Substitutions in a minibinder designed against precorrin-2 C(20)-methyltransferase

The target is bacterial precorrin-2 C(20)-methyltransferase: MKLGRFYGIGVGPGDPELLTIKALNRLRSVDVICYPACRPGAGSYALRIVQGLVGERAELKGLLFPMEREMERLVPIWKESVAAIYGDLSAGREVAFITEGDPFFYSTFVYLYDLMRQLHPEVAIEVIPGISSVMAASVRAGVPLAMADERMAVLPATYEDDYLEEALDRFDTVVFIKVSSVLPKLIALLERMKLIDRAVMVERCGSAEERLVYDLSTLRETRLNYLSLVIVRKGECR

The starting minibinder is: MIILTKEEFDAIRDALLSKLEKVYKEEGYKSDAYKYYRVFYDATSWYEVEVGEGEPYLLEDLEYLYKLFLEPYEEKVNS

Co-folded model of the target and the binder:
């Protein structure tokens, strides 16, 4: 039996119209579409993005997909996901695994990808890019990320203030991800650096629950969705 | 199966965020305590995203996430 091919597919940040033609064509041709789920049968954000577009041809499989790669205790879960995918590939089936945004940009898909390559190096893998929430949020907020010789950084806001401050000093644009757990800290830092009026928060970009906040001071006492980021642009915002 | 209202789910999440902030202040960004509580808090945040509109929040899902991400640390500290 010839092995099927494995595809890692970015499905974009939320809006189904931001799915690439390449992703859509592949999703409509594979035999199995795997998606991340907290448990089998649970809902999946990535699946909801594509479900109305892929018809009923492919078998849909929710795989237990930890949001965090490393604690040693999570390795068995990753191995179970690889084994489930490899089982279908061994039967000659084409398999896609979908992930929100882009598969190589702050995505835990990289851990599945690495483990598949380690355990089953004979598997042909194609990774199809998707539109990251950073790119989508920039457009939605009307804030260009970088122009000409400008430099930008993307980093988790969970770092110590010194690291965040260094990035804000060195780069023309800084995009902070993972802001939900540290929003008050980030706001206070931006105020100290006199950059708070250069910041915009984008929450759940591309979804029905999308929110844009240009005055971050209104957010001091609020909880943000996990899919939230803050763009700080020191240059001209047009 | 115990279904949480959005208000109950939010209250649990508010309590977790308060705990995370306390751990940050007392033990700092690089402590094991901060790493474990942040990972658990982030897991509940991701769970909120995964629950589709009109779908219930389940207490056993939060218990599963707790057992996976935070319980091992708390047992270690308390043993």
């Amino acid at each position: 039996m010839k092995l099927g091919r494995f595809y890692g597919i970015g499905v974009g940040p939320g809006d189904p119209e931001l799915l690439t033609i390449k992703a859509l064509n592949r999703l409509r041709s594979v035999d199995v579409i795997c998606y991340p789920a907290c448990r089998p049968g649970a809902g999946s954000y990535a699946l909801r993005i594509v479900q109305g577009l892929v018809g009923e041809r492919a078998e849909l499989k929710g795989l237990l997909f930890p949001m965090e790669r490393e604690m040693e205790r999570l390795v068995p879960i990753w191995k179970e996901s690889v084994a489930a995918i490899y089982g279908d590939l061994s039967a000659g089936r084409e398999v896609a695994f979908i992930t929100e945004g882009d598969p190589f940009f702050y995505s835990t898909f990289v851990y599945l990808y690495d483990l598949m390559r380690q355990l089953h190096p004979e598997v042909a893998i194609e990774v199809i890019p998707g539109i990251s929430s950073v790119m989508a949020a920039s457009v939605r907020a009307g804030v260009p990320l970088a122009m000409a010789d400008e430099r930008m950084a993307v980093l988790p806001a969970t770092y110590e203030d010194d690291y965040l401050e260094e990035a804000l000093d060195r780069f023309d644009t800084v995009v902070f991800i993972k802001v939900s757990s540290v929003l008050p800290k980030l706001i206070a830092l931006l105020e100290r650096m006199k950059l708070i009026d250069r910041a915009v928060m984008v929450e759940r970009c591309g979804s029905a629950e999308e929110r844009l906040v240009y005055d971050l001071s209104t957010l001091r006492e609020t909880r943000l969705n996990y899919l939230s980021l803050v763009i700080v642009r020191k240059g001209e915002c047009r | 199966m115990i279904i949480l209202t959005k208000e109950e789910f939010d209250a649990i999440r508010d309590a977790l965020l308060s705990k995370l902030e306390k751990v940050y202040k007392e033990e700092g960004y690089k402590s094991d305590a901060y790493k474990y509580y942040r990972v658990f808090y982030d897991a509940t945040s991701w769970y909120e995203v995964e629950v589709g509109e009109g779908e219930p929040y389940l207490l056993e899902d939060l218990e599963y996430l707790y057992k996976l991400f935070l319980e091992p640390y708390e047992e270690k500290v308390n043993s």

All structures and binding effects described here are predicted by computation, and none has been measured.

The first trial makes the binder substitution R38V, in helix 2, and scores above the starting design. Arginine lies against target T158, whereas valine meets target S181 and V182 in a shifted pose, and the salt bridge from binder D10 to target R223 gives way to one from binder E21. A compact side chain may let the helix settle better here. This variant becomes the parent sequence, the best design so far and the basis for further substitutions.

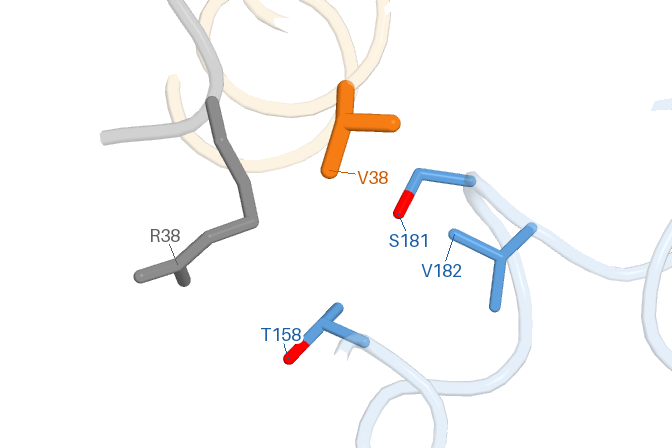
R38V with target T158, S181 and V182, showing the old side chain in gray, the new one in orange and target residues in blue. These views use one predicted model apiece and draw its polar contacts as dashes; some don't hold up in repeat predictions, and the text doesn't count them.

Trial 2, Y64F, scores below the parent sequence and is discarded. The helix 3 tyrosine grazes target E68, while phenylalanine rests against target L64. Binder L17 and E21 also lose their contacts with target R223, so the cost may arise away from the missing hydroxyl.

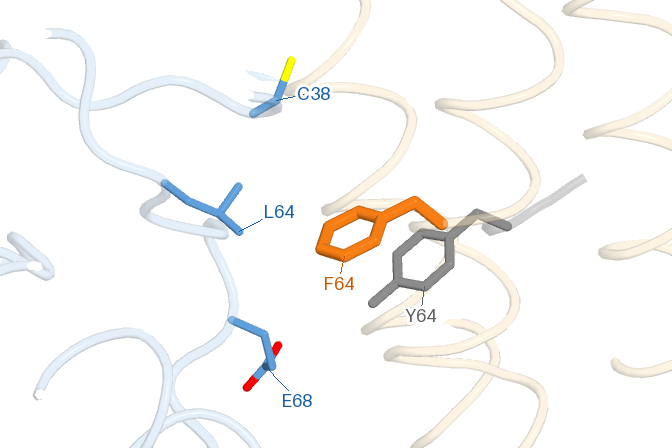
Y64F with target C38, L64 and E68.

For S18D/Y41T/D42Q/W46M in trial 3, the predicted effect is negative. Binder D18 gains a salt bridge to target R223, but helix 2 gives up much. Binder Y41 touches target S180, S181 and R223 and hydrogen bonds to the L224 backbone, whereas threonine reaches only S181. Binder Q42 loses target Y226, and binder M46 loses target C38. These losses plausibly outweigh the new charge pair.

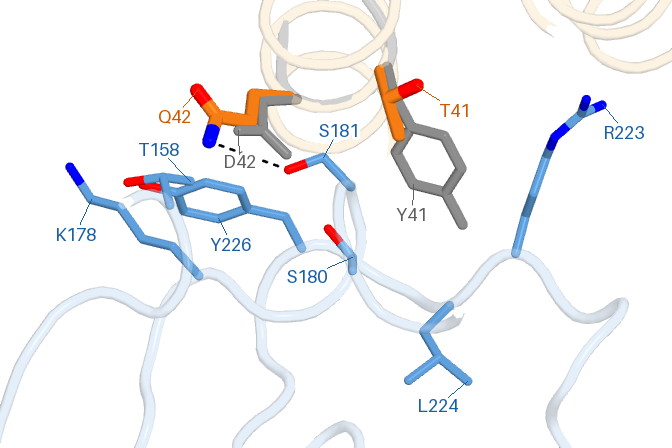
Y41T/D42Q with target S180, S181, R223, L224 and Y226.

Trial 4 combines S18P/Y34L/D42L/E55D and scores far below the parent sequence. No reliable bound structure emerges. Proline may disrupt helix 1, and leucine cannot reproduce the hydrogen bond from binder D42 to target S181, but neither explanation is tested alone.

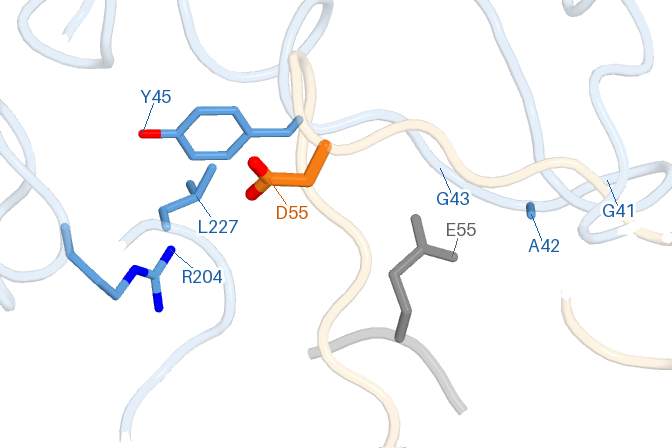
E55D laid onto the parent pose, with target G41, A42 and G43.

In trial 5, L17R/Y29R/A43V/W46M has a strongly negative predicted effect, and the binder cannot be placed with confidence. In the parent sequence, L17 and Y29 lie against target R223 and K185, respectively, so the new arginines may be repelled by these positive charges.

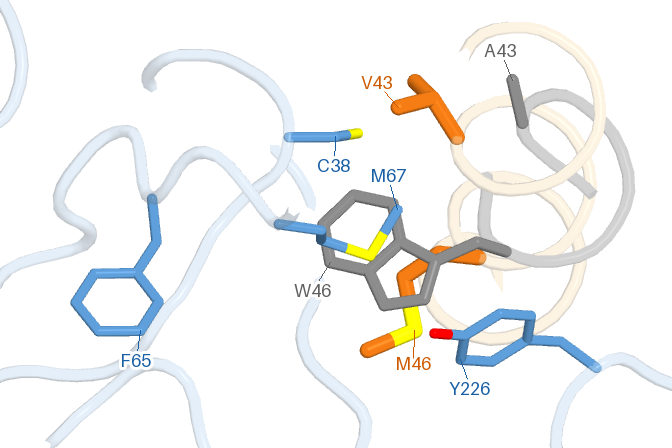
A43V/W46M with target C38, F65, M67 and Y226.

Y29W alone, in trial 6, scores far below the parent sequence. The binder's loop tyrosine rests on target K185, but the tryptophan variant has no dependable pose. The larger ring may not fit, although no new contacts are available to confirm this.

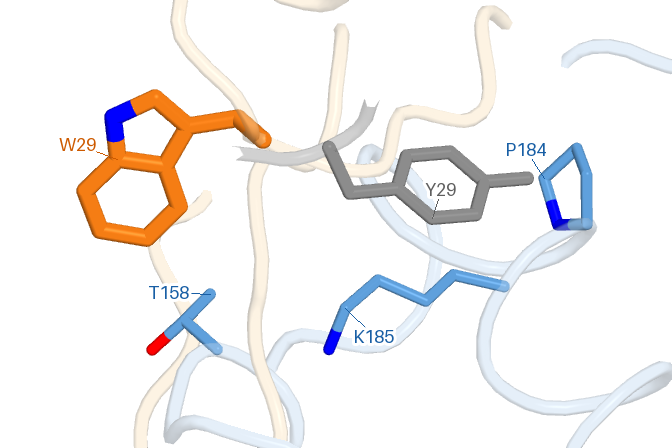
Y29W laid onto the parent pose, with target T158, P184 and K185.

Trial 7 introduces R13E/Y34F/V38W/D42Y, with a negative predicted effect. Binder W38 reaches target T158 and K178 and hydrogen bonds to S181, while Y42 loses the aspartate's bond to that serine. The pose shifts, and binder residues 34 and 41 leave target K185 and R223, respectively. The added bulk may displace helix 2.

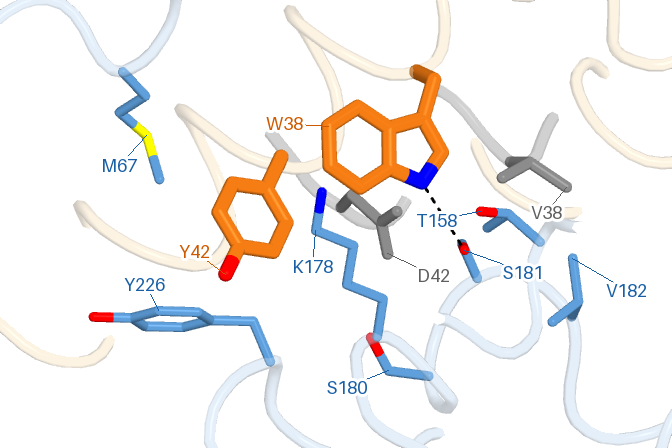
V38W/D42Y with target M67, T158, K178, S181 and Y226.

Trial 8, V39P/L68V/F69Y, scores above the parent sequence and replaces it. All three positions face the target loop from M67 to R69. In helix 3, binder V68 keeps the leucine's contact with target E68 and adds R69. Binder Y69 retains target R69 but loses M67, and binder P39 only brushes that arginine. Binder D10 also regains its salt bridge to target R223. These mixed changes single out no one cause.

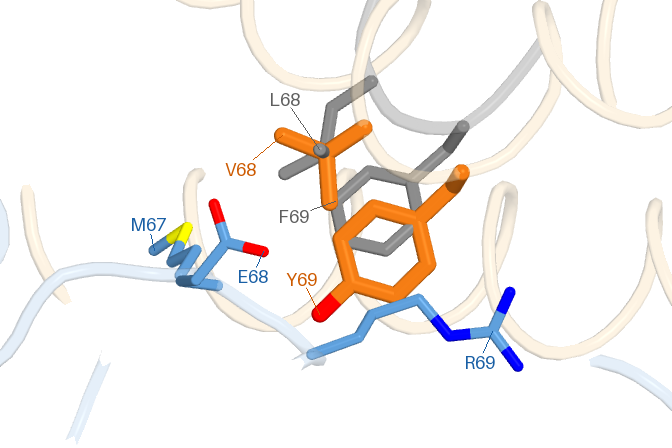
L68V/F69Y with target M67, E68 and R69.

The predicted effect of Y34V in trial 9 is strongly negative. The tyrosine only lightly touches target V182 and K185, and valine makes no lasting contact. This small local loss hardly explains the result. Contacts of binder E21, Y24 and Y29 also rearrange, suggesting that the ring helps position this end of the binder.

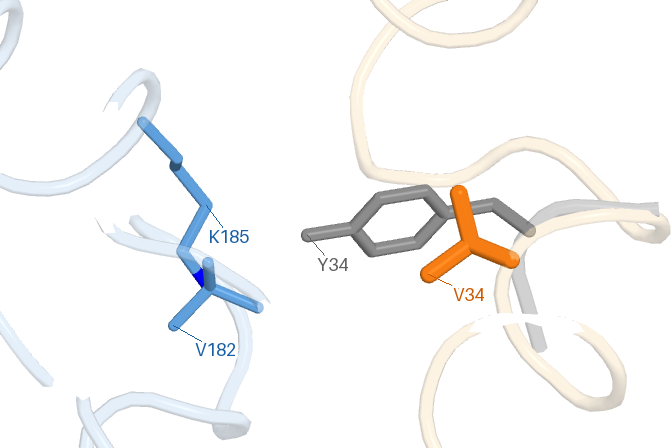
Y34V with target V182 and K185.

With D10E/V23I/V38S/V68L, trial 10 scores far below the parent sequence. Binder E10 loses the salt bridge to target R223, and S38 trades the valine's packing against target T158 and V182 for a hydrogen bond to S181. Binder L68 loses target R69, while binder residue 23 stays outside the interface. The new hydrogen bond apparently cannot offset the combined losses.

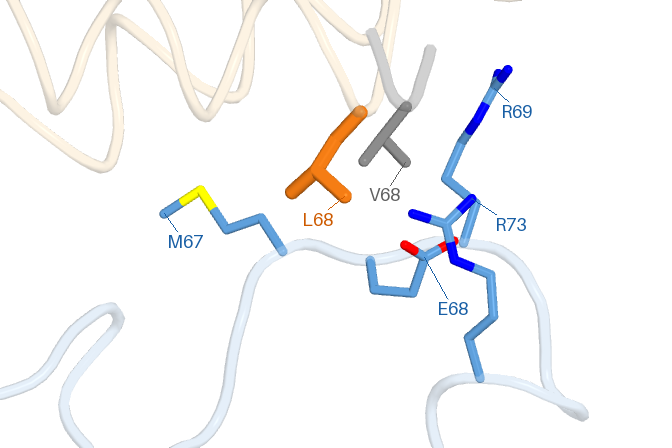
V68L with target M67, E68, R69 and R73.

Trial 11 tests Y29N/P39Y/V68D, and the predicted effect is strongly negative. Binder Y29 spans target E160, D161 and K185, whereas asparagine only skims K185. Binder Y39 gains firmer contact with target R69, but binder D68 puts a negative charge beside target E68. Repulsion and the lost ring at position 29 may both contribute.

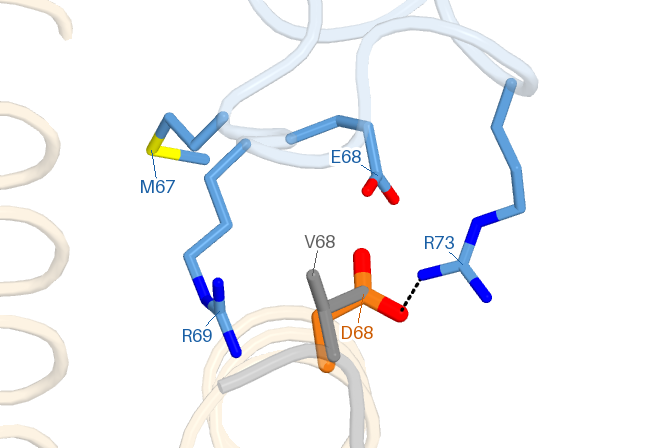
V68D with target M67, E68, R69 and R73.

In trial 12, L20E/E48D/E53M scores far below the parent sequence. Binder M53, in a loop, removes a like-charge pairing with target E209 and meets target Y45 and R48. However, binder D48 seems too short to keep the glutamate's salt bridge to target R223, which also loses binder D10, R13 and L17. Binder E20 retains little of the leucine's contact with target S181.

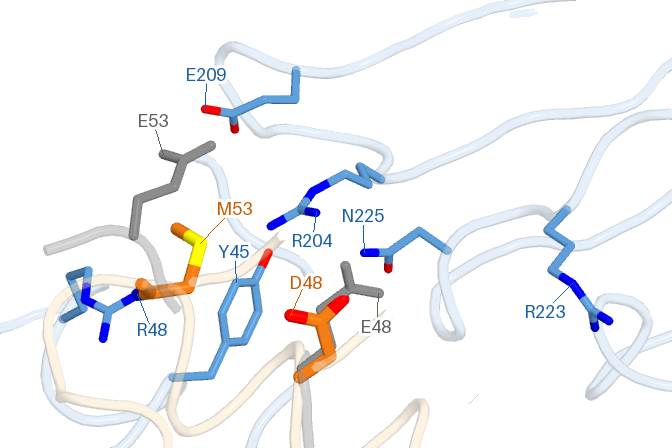
E48D/E53M with target Y45, R48, E209 and R223.

For E26Q/Y34F/W46F/Y64F in trial 13, the predicted effect is positive, and all four substitutions enter the parent sequence. Binder F34 sits more fully against target V182 and K185, and binder F46 keeps the tryptophan's contacts with target M67 and Y226. Binder E21 and Y37 gain a salt bridge and a hydrogen bond, respectively, to target R223. Binder Q26 has no stable contact, and F64 loses a hydrogen bond to target E68. Since Y64F alone is unfavorable in an earlier background, it may simply be carried along here.

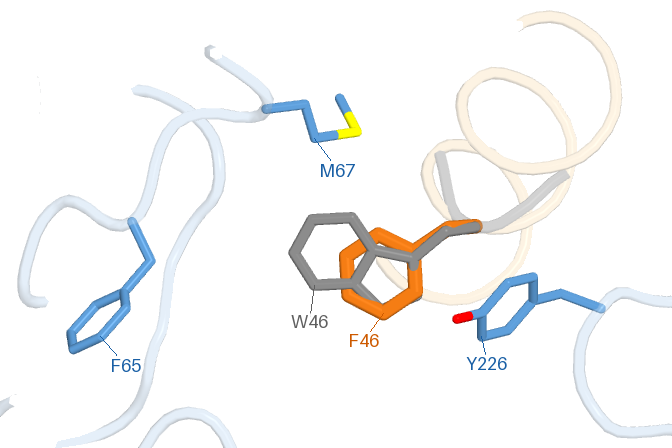
W46F with target F65, M67 and Y226.

Trial 14, E21P/K25P/L58I, scores far below the parent sequence and yields no trustworthy pose. The prolines replace binder side chains that form salt bridges to target R223 and E221, and probably distort helix 1 because they cannot donate backbone hydrogen bonds. Any effect of changing binder L58, which lies against target R39, cannot be separated out.

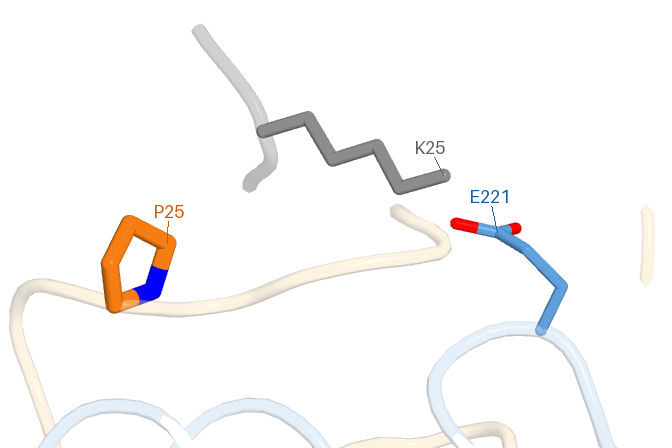
K25P laid onto the parent pose, with target E221.

D14E/L17M/S18T/E55Q has a strongly negative predicted effect in trial 15. Binder E14 and M17 preserve contact with target R223, and the methionine adds target S181. Yet the pose shifts, separating binder F34 from target K185 and binder V38 from target T158, and breaking the hydrogen bond of binder Y37. Mild substitutions, mostly in helix 1, thus appear to unseat helix 2.

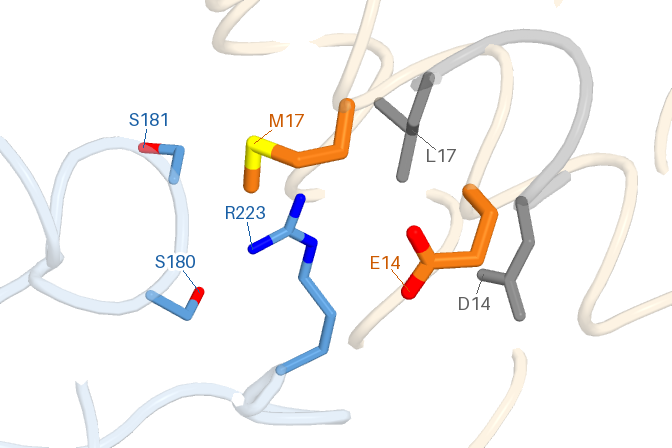
D14E/L17M with target S180, S181 and R223.

Trial 16 makes R13Q, which scores below the parent sequence. Glutamine lies against target R223, which the arginine scarcely reaches. However, the binder moves, its E21 and Y37 lose their bonds to target R223, and its F34 leaves target K185. The local gain seems to cost more elsewhere.

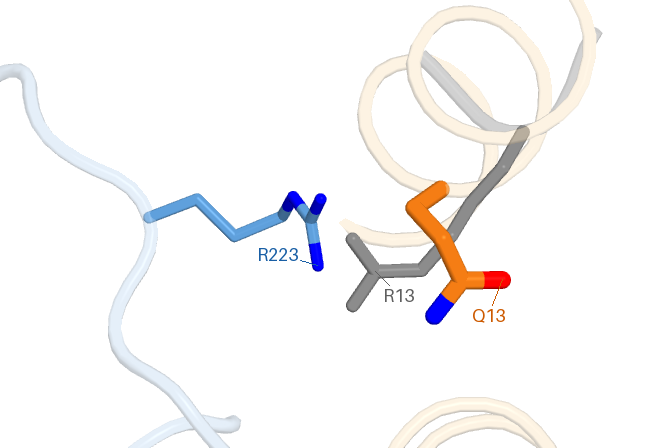
R13Q with target R223.

The best design is that of trial 13, which carries E26Q/Y34F/R38V/V39P/W46F/Y64F/L68V/F69Y. It scores far above the starting design, and its interface is predicted with confidence.

Its sequence is: MIILTKEEFDAIRDALLSKLEKVYKQEGYKSDAFKYYVPFYDATSFYEVEVGEGEPYLLEDLEFLYKVYLEPYEEKVNS

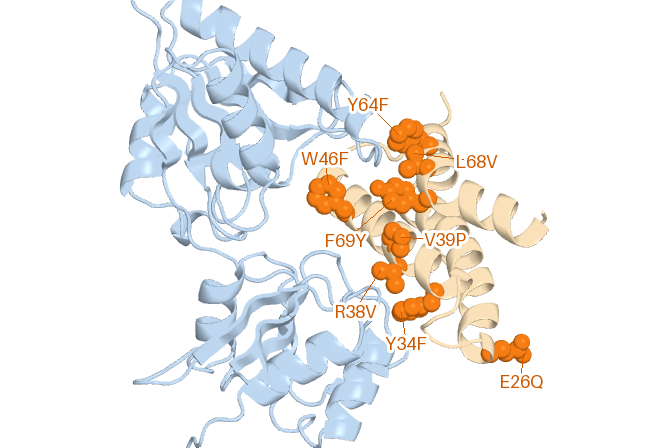
The final complex, with the target in pale blue, the binder in pale orange and side chains that differ from the start as orange spheres.

The predictions favor an interface centered on binder helix 2. Position 38 suits a compact hydrophobic residue against target T158, S181 and V182, and position 34 an aromatic ring against target V182 and K185. In the preceding loop, tyrosine at 29 is preferred to every replacement tried. Single substitutions support these three preferences. Combined substitutions suggest, less directly, keeping binder Y41 and D42 for their hydrogen bonds to target L224 and S181, and an aromatic residue at 46 against target M67 and Y226. Binder S45, V49 and E50 add hydrogen bonds in the modelled complex but remain untested.

On the flanks, the favored design pairs acidic binder residues 14 and 21 with target R223, binder K25 with target E221, and binder D61 with target R39, while binder V68 and Y69 lie against target R69. The predictions disfavor variants with prolines in helix 1, bulky residues at 38, or like charges facing target E68, K185 or R223, although most of this evidence comes from combined substitutions. They also suggest that a new local contact is seldom worth disturbing those already made by helix 2.